# Designing a minibinder for a lasso peptide biosynthesis B2 protein

The target was the lasso peptide biosynthesis B2 protein from Chloracidobacterium aggregatum.

Target sequence: MLDHLDRLPVRASAGSVPPEAIAQTARAIVRRLPRFGMGECLLRSLVIYAMLRRQQRTDVSLVLGAGSLDSLGRPALHCWIEVNGQPLLETHNLGECFRVMFRHRMPGLTT

Starting binder sequence: DDDDDDDDELIDKFKDDIEEAIRIIRRLRRVLRELRKRSSKSEQRALDKLIKQFDGALNNPDFFRRILGKIVSALV

Predicted complex (target, then binder):
């Protein structure tokens, strides 16, 4: 679960930590905590977004996708983070499983 | 894998950064509300659930801050 983080240097500052490590740690922690009605993927994505914003990155997007109708005829919504256009710690083929409803690029100096 | 009390100390250390992140999340909620206005009825219902979840995060700032603190502690 967090074993892949056992080898991280203890002194790594939040500003220098790779986005993948942030995402892995967020996934592990969010799964263990009560979410007060919030979906796991949403809470995880918000936390990752906040951590990456703290690093003042400009290549981060929060993406909302709608999946195909499930067996009950209901569209599934999924939320994830992309860095440099690549999903963090998500399964491959998100674009094949989900249609993007919107992509919100983290604000920086651009519009 | 002890108590979460050490995370409270880290939360205080990064308080301004966490508050700025929360402010940005409020902006994202506004974006979701605008998206809702342009969406179909079925999409609106799904978006309403998602917007309510953003409200949950914003209504529990200590919980959200604790999660952020735990992540920082695990990475340090």
């Amino acid at each position: 679960m967090l074993d892949h983080l056992d080898r991280l240097p203890v002194r790594a500052s939040a500003g220098s930590v790779p986005p993948e490590a942030i995402a892995q740690t967020a996934r592990a922690i969010v799964r263990r905590l009560p979410r007060f009605g919030m979906g796991e993927c949403l809470l995880r994505s918000l936390v990752i977004y906040a951590m990456l914003r703290r690093q003042q990155r400009t290549d981060v997007s929060l993406v909302l996708g709608a999946g195909s109708l499930d067996s009950l005829g209901r569209p599934a919504l999924h939320c994830w983070i992309e860095v440099n256009g690549q999903p963090l710690l998500e399964t491959h083929n998100l674009g094949e499983c989900f249609r993007v409803m919107f992509r919100h690029r983290m604000p920086g100096l651009t519009t | 894998d002890d108590d979460d009390d050490d995370d409270d100390e880290l939360i205080d250390k990064f308080k301004d950064d966490i508050e700025e992140a929360i402010r940005i999340i409020r902006r994202l909620r506004r974006v979701l509300r605008e998206l809702r206005k342009r969406s179909s009825k079925s999409e609106q219902r799904a978006l309403d659930k998602l917007i309510k979840q953003f409200d949950g995060a914003l209504n529990n700032p200590d919980f959200f801050r604790r999660i952020l603190g735990k992540i920082v502690s695990a990475l340090v």

All structures and binding outcomes here were computed predictions, with no experiments behind them.

Round 1. L32F+L75G on the binder sent predicted binding down from the starting design, the first parent sequence. L32, in helix 1, had rested against target F102, while L75, in helix 3, had covered target V17, A21 and I22. Glycine removes a nonpolar side chain and tends to loosen helices, but the variant could not be placed reliably on the target, so the cause stayed uncertain.

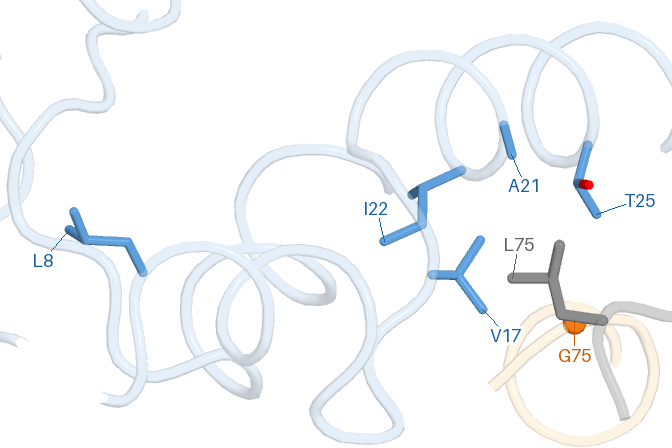
Binder replacement L75G near target V17, A21 and I22, with the old side chain in gray, the new one in orange and target residues in blue. Here and below, any dashes link polar atoms that lie close in one sampled model; the description keeps to bonds found in a majority of the models.

Round 2. With L28D+L32Y+I71V, the complex was predicted to form less readily than with the parent sequence. Binder L28 had met target Y49, L62 and H104, L32 had met target F102, and I71 had nestled among target T25, A26, I29, V47 and M51. No dependable binding arrangement emerged. Putting a charge into the largely nonpolar surroundings of position 28 was one plausible cost.

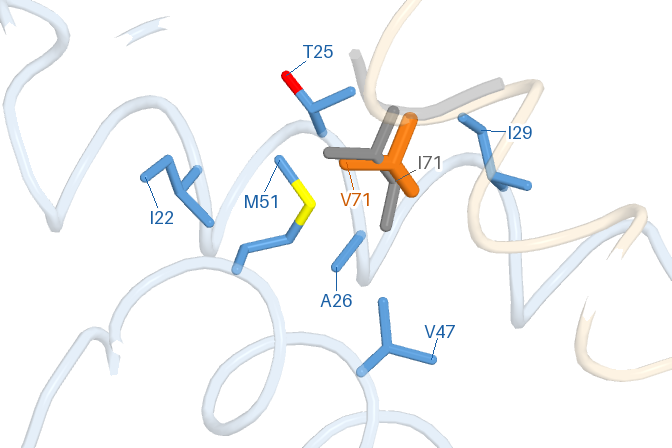
Binder replacement I71V beside target A26, I29, V47 and M51.

Round 3. I25D+Q53N+L68V+V72T rendered the binder less potent in the prediction. Binder I25 had touched target L46, Q53 had lain against target M38 and L42, and L68 and V72 had together covered target V47, A50 and M51. Smaller or more polar side chains probably suited this greasy surface poorly, although the variant's position was too uncertain to show new contacts.

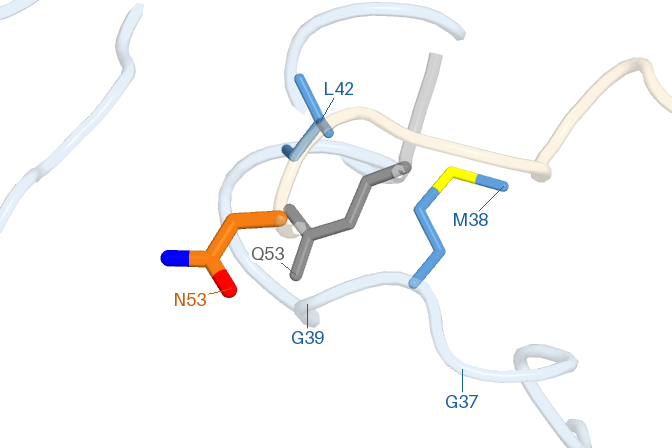
Binder replacement Q53N near target M38, G39 and L42, with the variant laid onto the earlier design's pose.

Round 4. L28R+V31F+I71F lowered predicted binding, leaving the starting design as the parent sequence. The replacements put a charge where binder L28 had met target Y49 and L62, and bulky rings where V31 had met target F102 and I71 had met target I29 and V47. Charge burial or crowding may have hurt, but there was no trustworthy model of the complex to check.

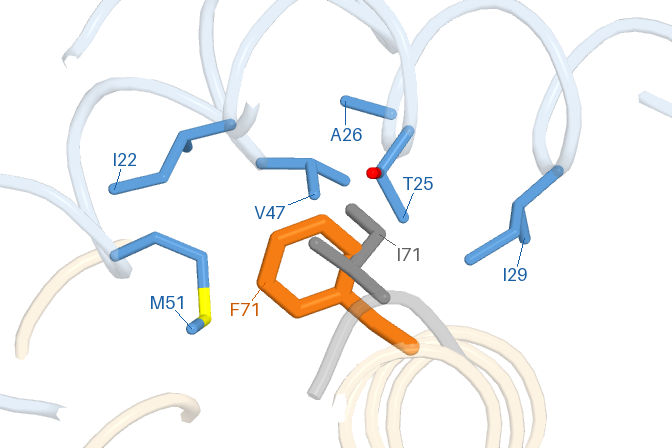
Binder replacement I71F among target A26, I29, V47 and M51.

Round 5. After A21M+G56A, the complex was expected to form far more readily, and both replacements entered the parent sequence. In helix 1, A21 had reached only target A50, whereas M21 also reached target L46 and V47. Position 56, in helix 2, merely went from grazing target M38 to grazing target F36. Binder F64 gave up target L46 and V47, suggesting that the long, flexible methionine took over that patch and filled it better, though it was not tested alone.

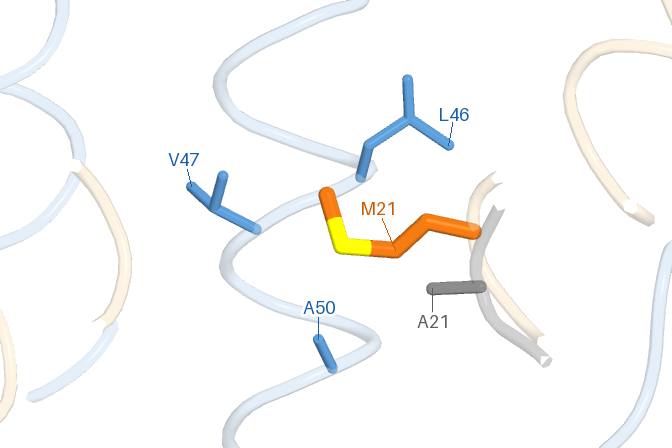
Binder replacement A21M against target L46, V47 and A50, with the old binder laid onto the new pose.

Round 6. D17E+F54I+F63V made for a more potent binder as modelled, and all three were kept. Binder D17 had formed salt bridges with target R53 and R54, and the longer E17 retained the one to R54. Binder I54 still touched target L42, while V63 lost the phenylalanine's contacts with target P34, R35, F36 and L43. These local changes did not explain the gain. The binder also shifted, bringing I25, L28 and A46 against target M38, L42 and P75, respectively, which may have helped.

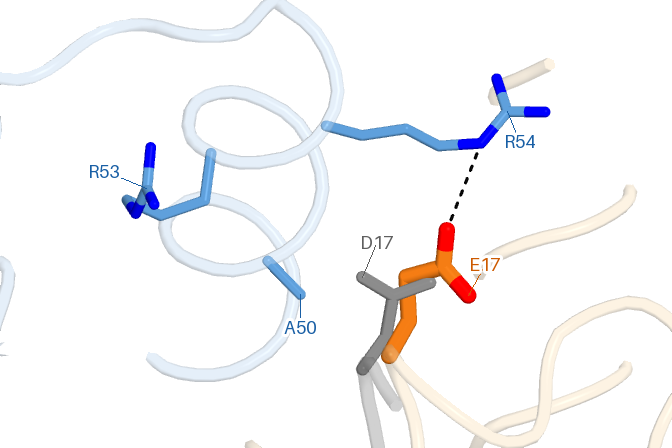
Binder replacement D17E near target A50, R53 and R54.

Round 7. A46Q+Q53N in helix 2 drove predicted binding far below that of the parent sequence. Binder A46 had sat against target P75 and L77, but Q46 met R74 and P75 instead. N53 kept the contact with target M38. The binder moved, and its L50 came away from target L64 and L77, suggesting that the larger glutamine may have disturbed a close fit along this helix.

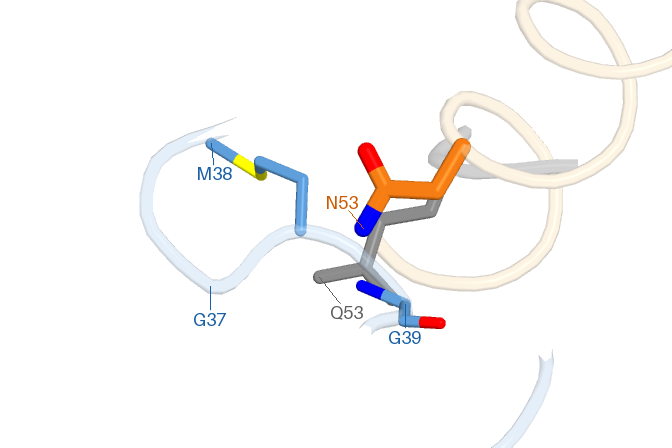
Binder replacement Q53N beside target G37, M38 and G39.

Round 8. With E43N+L68G, the complex was computed to form far less readily. Binder E43 had leaned on target P75 and L68 had only brushed target L43, and neither new residue held a lasting contact. Binder M21 also lost target V47. Since L68 had contributed little directly, glycine may have cost more by destabilizing helix 3, though its effect could not be separated from that of N43.

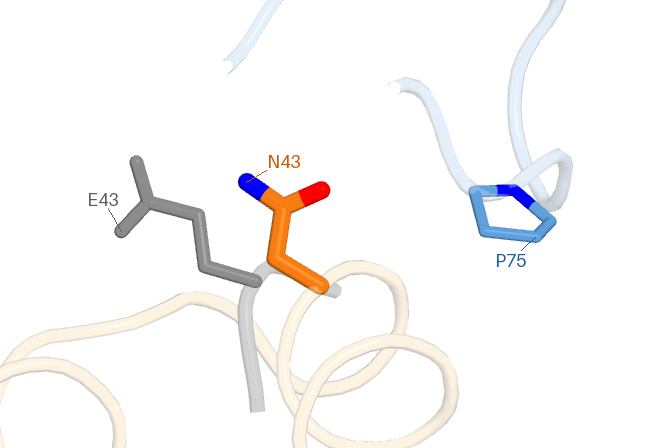
Binder replacement E43N next to target P75.

Round 9. I24V+F64V left the binder far less potent by prediction. In helix 1, V24 kept target L46 and Y49 but no longer reached target H104. In helix 3, V64 lost the contact that F64 had made with target M38. Binder R27 also lost its hydrogen bond to target H104. Both replacements removed nonpolar bulk, and new contacts elsewhere apparently failed to compensate.

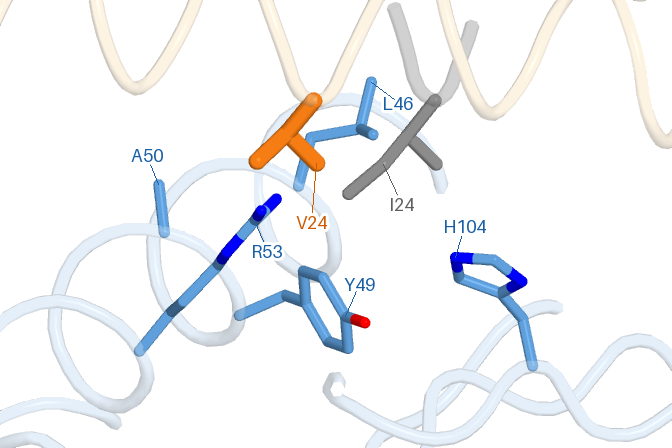
Binder replacement I24V among target L46, Y49 and H104.

Round 10. L28M+S42E raised predicted binding, and the pair was carried forward. Binder M28 kept the leucine's contacts with target L42 and F102 and added target L64. In helix 2, S42 had hydrogen-bonded to the backbone of target G73, whereas E42 lay against G73 and R74. Binder I24 also picked up target L62 and F102. Methionine's unbranched chain may have fitted this hydrophobic patch better, although either replacement could have contributed.

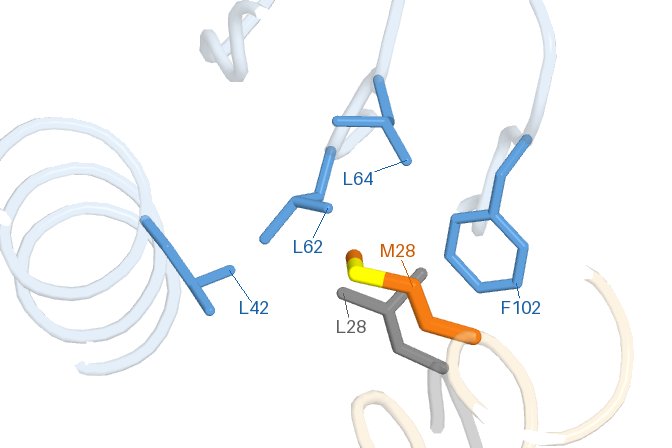
Binder replacement L28M among target L42, L62, L64 and F102.

Round 11. After E20V+I25L+K49A+N60H, the complex was predicted to form more readily, giving a new parent sequence. Binder V20 stayed against target Y49 and R53, giving up the glutamate's salt bridge to R53 and hydrogen bonds to Y49 and H104. Binder L25 spread from target L46 to M38 and L42 as well, and H60, in a loop, gained target F36. Position 49 of the binder had no stable contact before or after. Broader nonpolar packing seemed to outweigh the lost polar bonds.

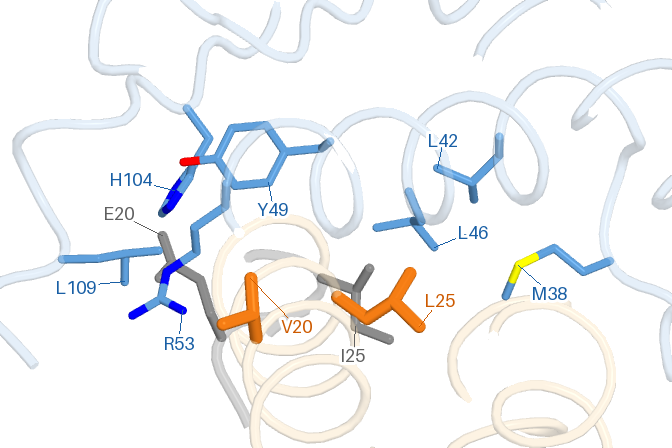
Binder replacements E20V+I25L near target M38, L42, L46, Y49, R53 and H104.

Round 12. A46I+I71L rendered the binder less potent in the model and was dropped. Binder I46 kept the alanine's partners, target P75 and L77, but nearby E42 and E43 lost target G73 and P75, perhaps because of the added bulk. Binder L71 retained target I29 and V47 while trading V30 and L43 for T25, A26 and M51, an exchange that offered no obvious reason for the decline.

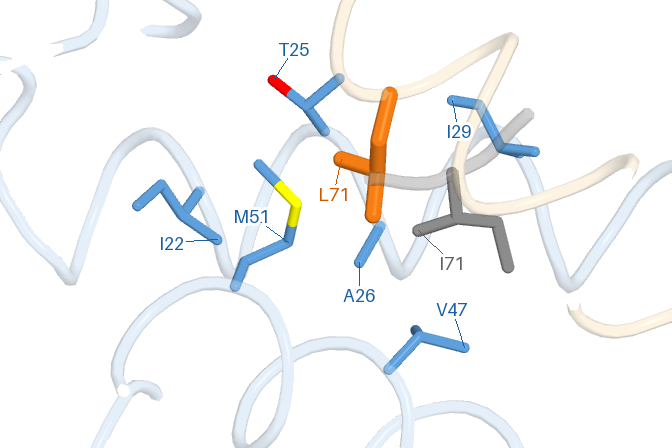
Binder replacement I71L near target T25, A26, I29, V47 and M51, with the old binder laid onto the new pose.

Round 13. V20F+L25I+E42D+I71T brought computed binding down. Binder F20 added target A50 and H104, and D42 kept target G73. However, I25 held only target L42, losing M38 and L46, while T71 kept target V47 and gained L33 but lost I29, V30 and L43. Thinner packing at binder position 25 and a small polar residue at 71 may have outweighed anything the new ring offered.

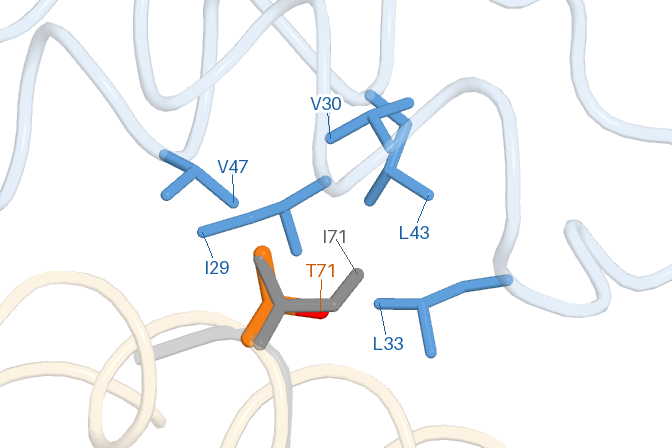
Binder replacement I71T among target I29, V30, L33, L43 and V47.

Round 14. With R27F+M28V+L47T+H60W, the complex was expected to form far less readily. Binder F27 and V28 both still touched target F102, but the first lost the arginine's hydrogen bond to target H104 and the second fell short of target L42 and L64. Binder T47 and W60 let go of target M101 and F36, respectively, and the binder shifted. With contacts lost at every replaced position, no single cause stood out.

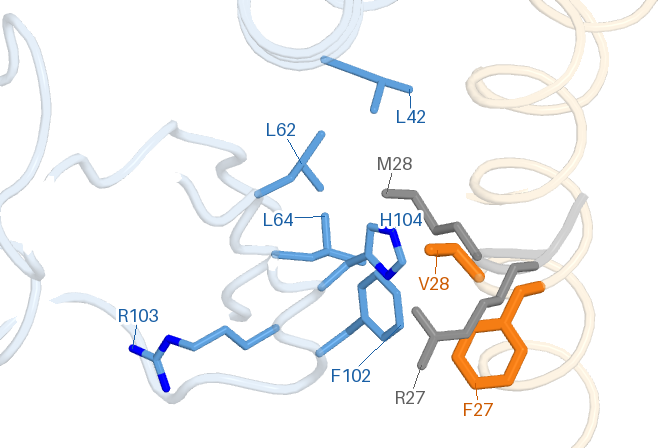
Binder replacements M28V+R27F near target L42, L64, F102 and H104.

Round 15. R27Y+M28F made the binder far less potent than the parent sequence, as predicted. Binder Y27 preserved a hydrogen bond to target H104 but lost target F102. Binder F28 kept target L42 and F102 and exchanged L64 for L62 and C79. Neighboring I24 came away from target F102 and H104, suggesting that two rigid rings fitted this region less well than the flexible chains they replaced.

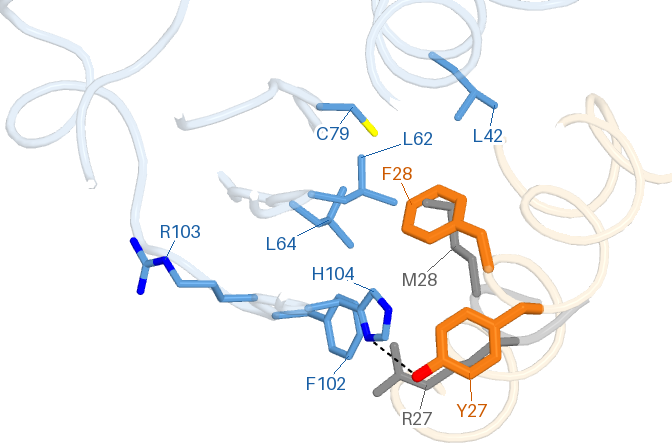
Binder replacements M28F+R27Y near target L42, L62, L64, C79, F102 and H104.

Round 16. L47A+Q53K in helix 2 reduced predicted binding, so the parent sequence stood. Binder L47 had pressed against target M101, whereas A47 only skimmed target L77. Binder K53 lay against target M38 and G39 but lacked the glutamine's hydrogen bond to the G39 backbone. Either loss could have mattered, and binder L25 and L32 also slipped off target M38 and L64, respectively.

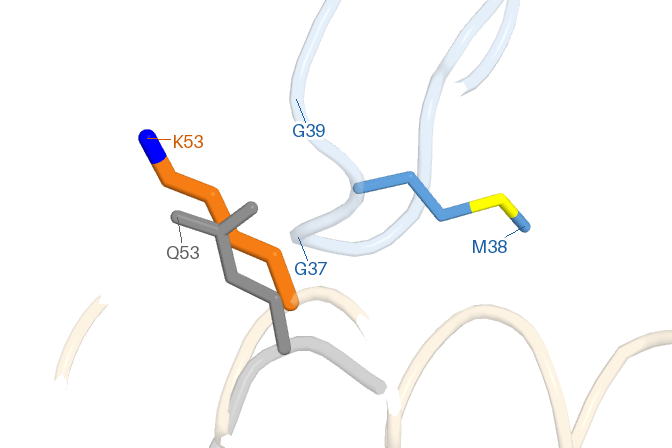
Binder replacement Q53K beside target G37, M38 and G39.

The best design overall came from round 11 and carried D17E+E20V+A21M+I25L+L28M+S42E+K49A+F54I+G56A+N60H+F63V. It was predicted to bind far better than the start, with a confidently modelled interface.

Final binder sequence: DDDDDDDDELIDKFKDEIEVMIRILRRMRRVLRELRKRSSKEEQRALDALIKQIDAALNHPDVFRRILGKIVSALV

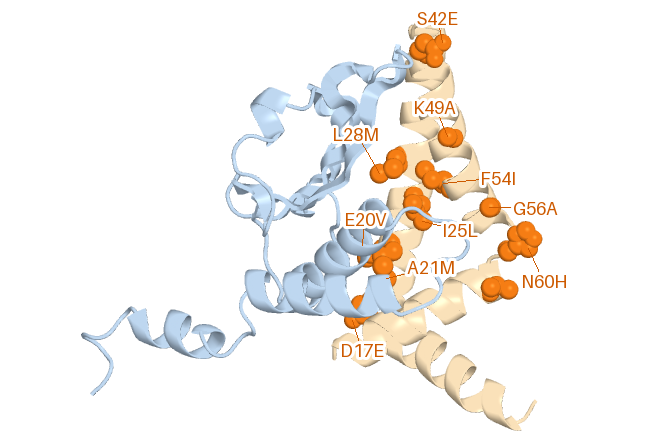
The whole final complex, with the target in pale blue, the binder in pale orange and side chains that differ from the start as orange spheres.

The predictions favored a binder that covered the target's broad hydrophobic surface with medium to long nonpolar side chains. Helix 1 carried much of it: M21 on target L46, V47 and A50, I24 between target L46 and F102, L25 on target M38, L42 and L46, and M28 on target L42, L64 and F102. In helix 2, they favored a small A46 against target P75 and L77, with leucines at 47 and 50 reaching target M101 and L64. In helix 3, I71 and L75 covered the patch around target I29 and V47.

Polar contacts bordered this core: salt bridges from binder E17 and E43 to target R54 and R99, and hydrogen bonds from binder R27 and Q53 to target H104 and the G39 backbone. Those of binder E20 were dispensable, since valine served there in an improved design.

Because replacements always came in groups, preferences at single positions remained inferences. Within that limit, the predictions favored avoiding charges at binder positions 25 and 28, aromatic rings at 27 and 28, extra bulk at 46, smaller side chains at 24, 47, 64, 68 and 75, and departures from Q53 and I71.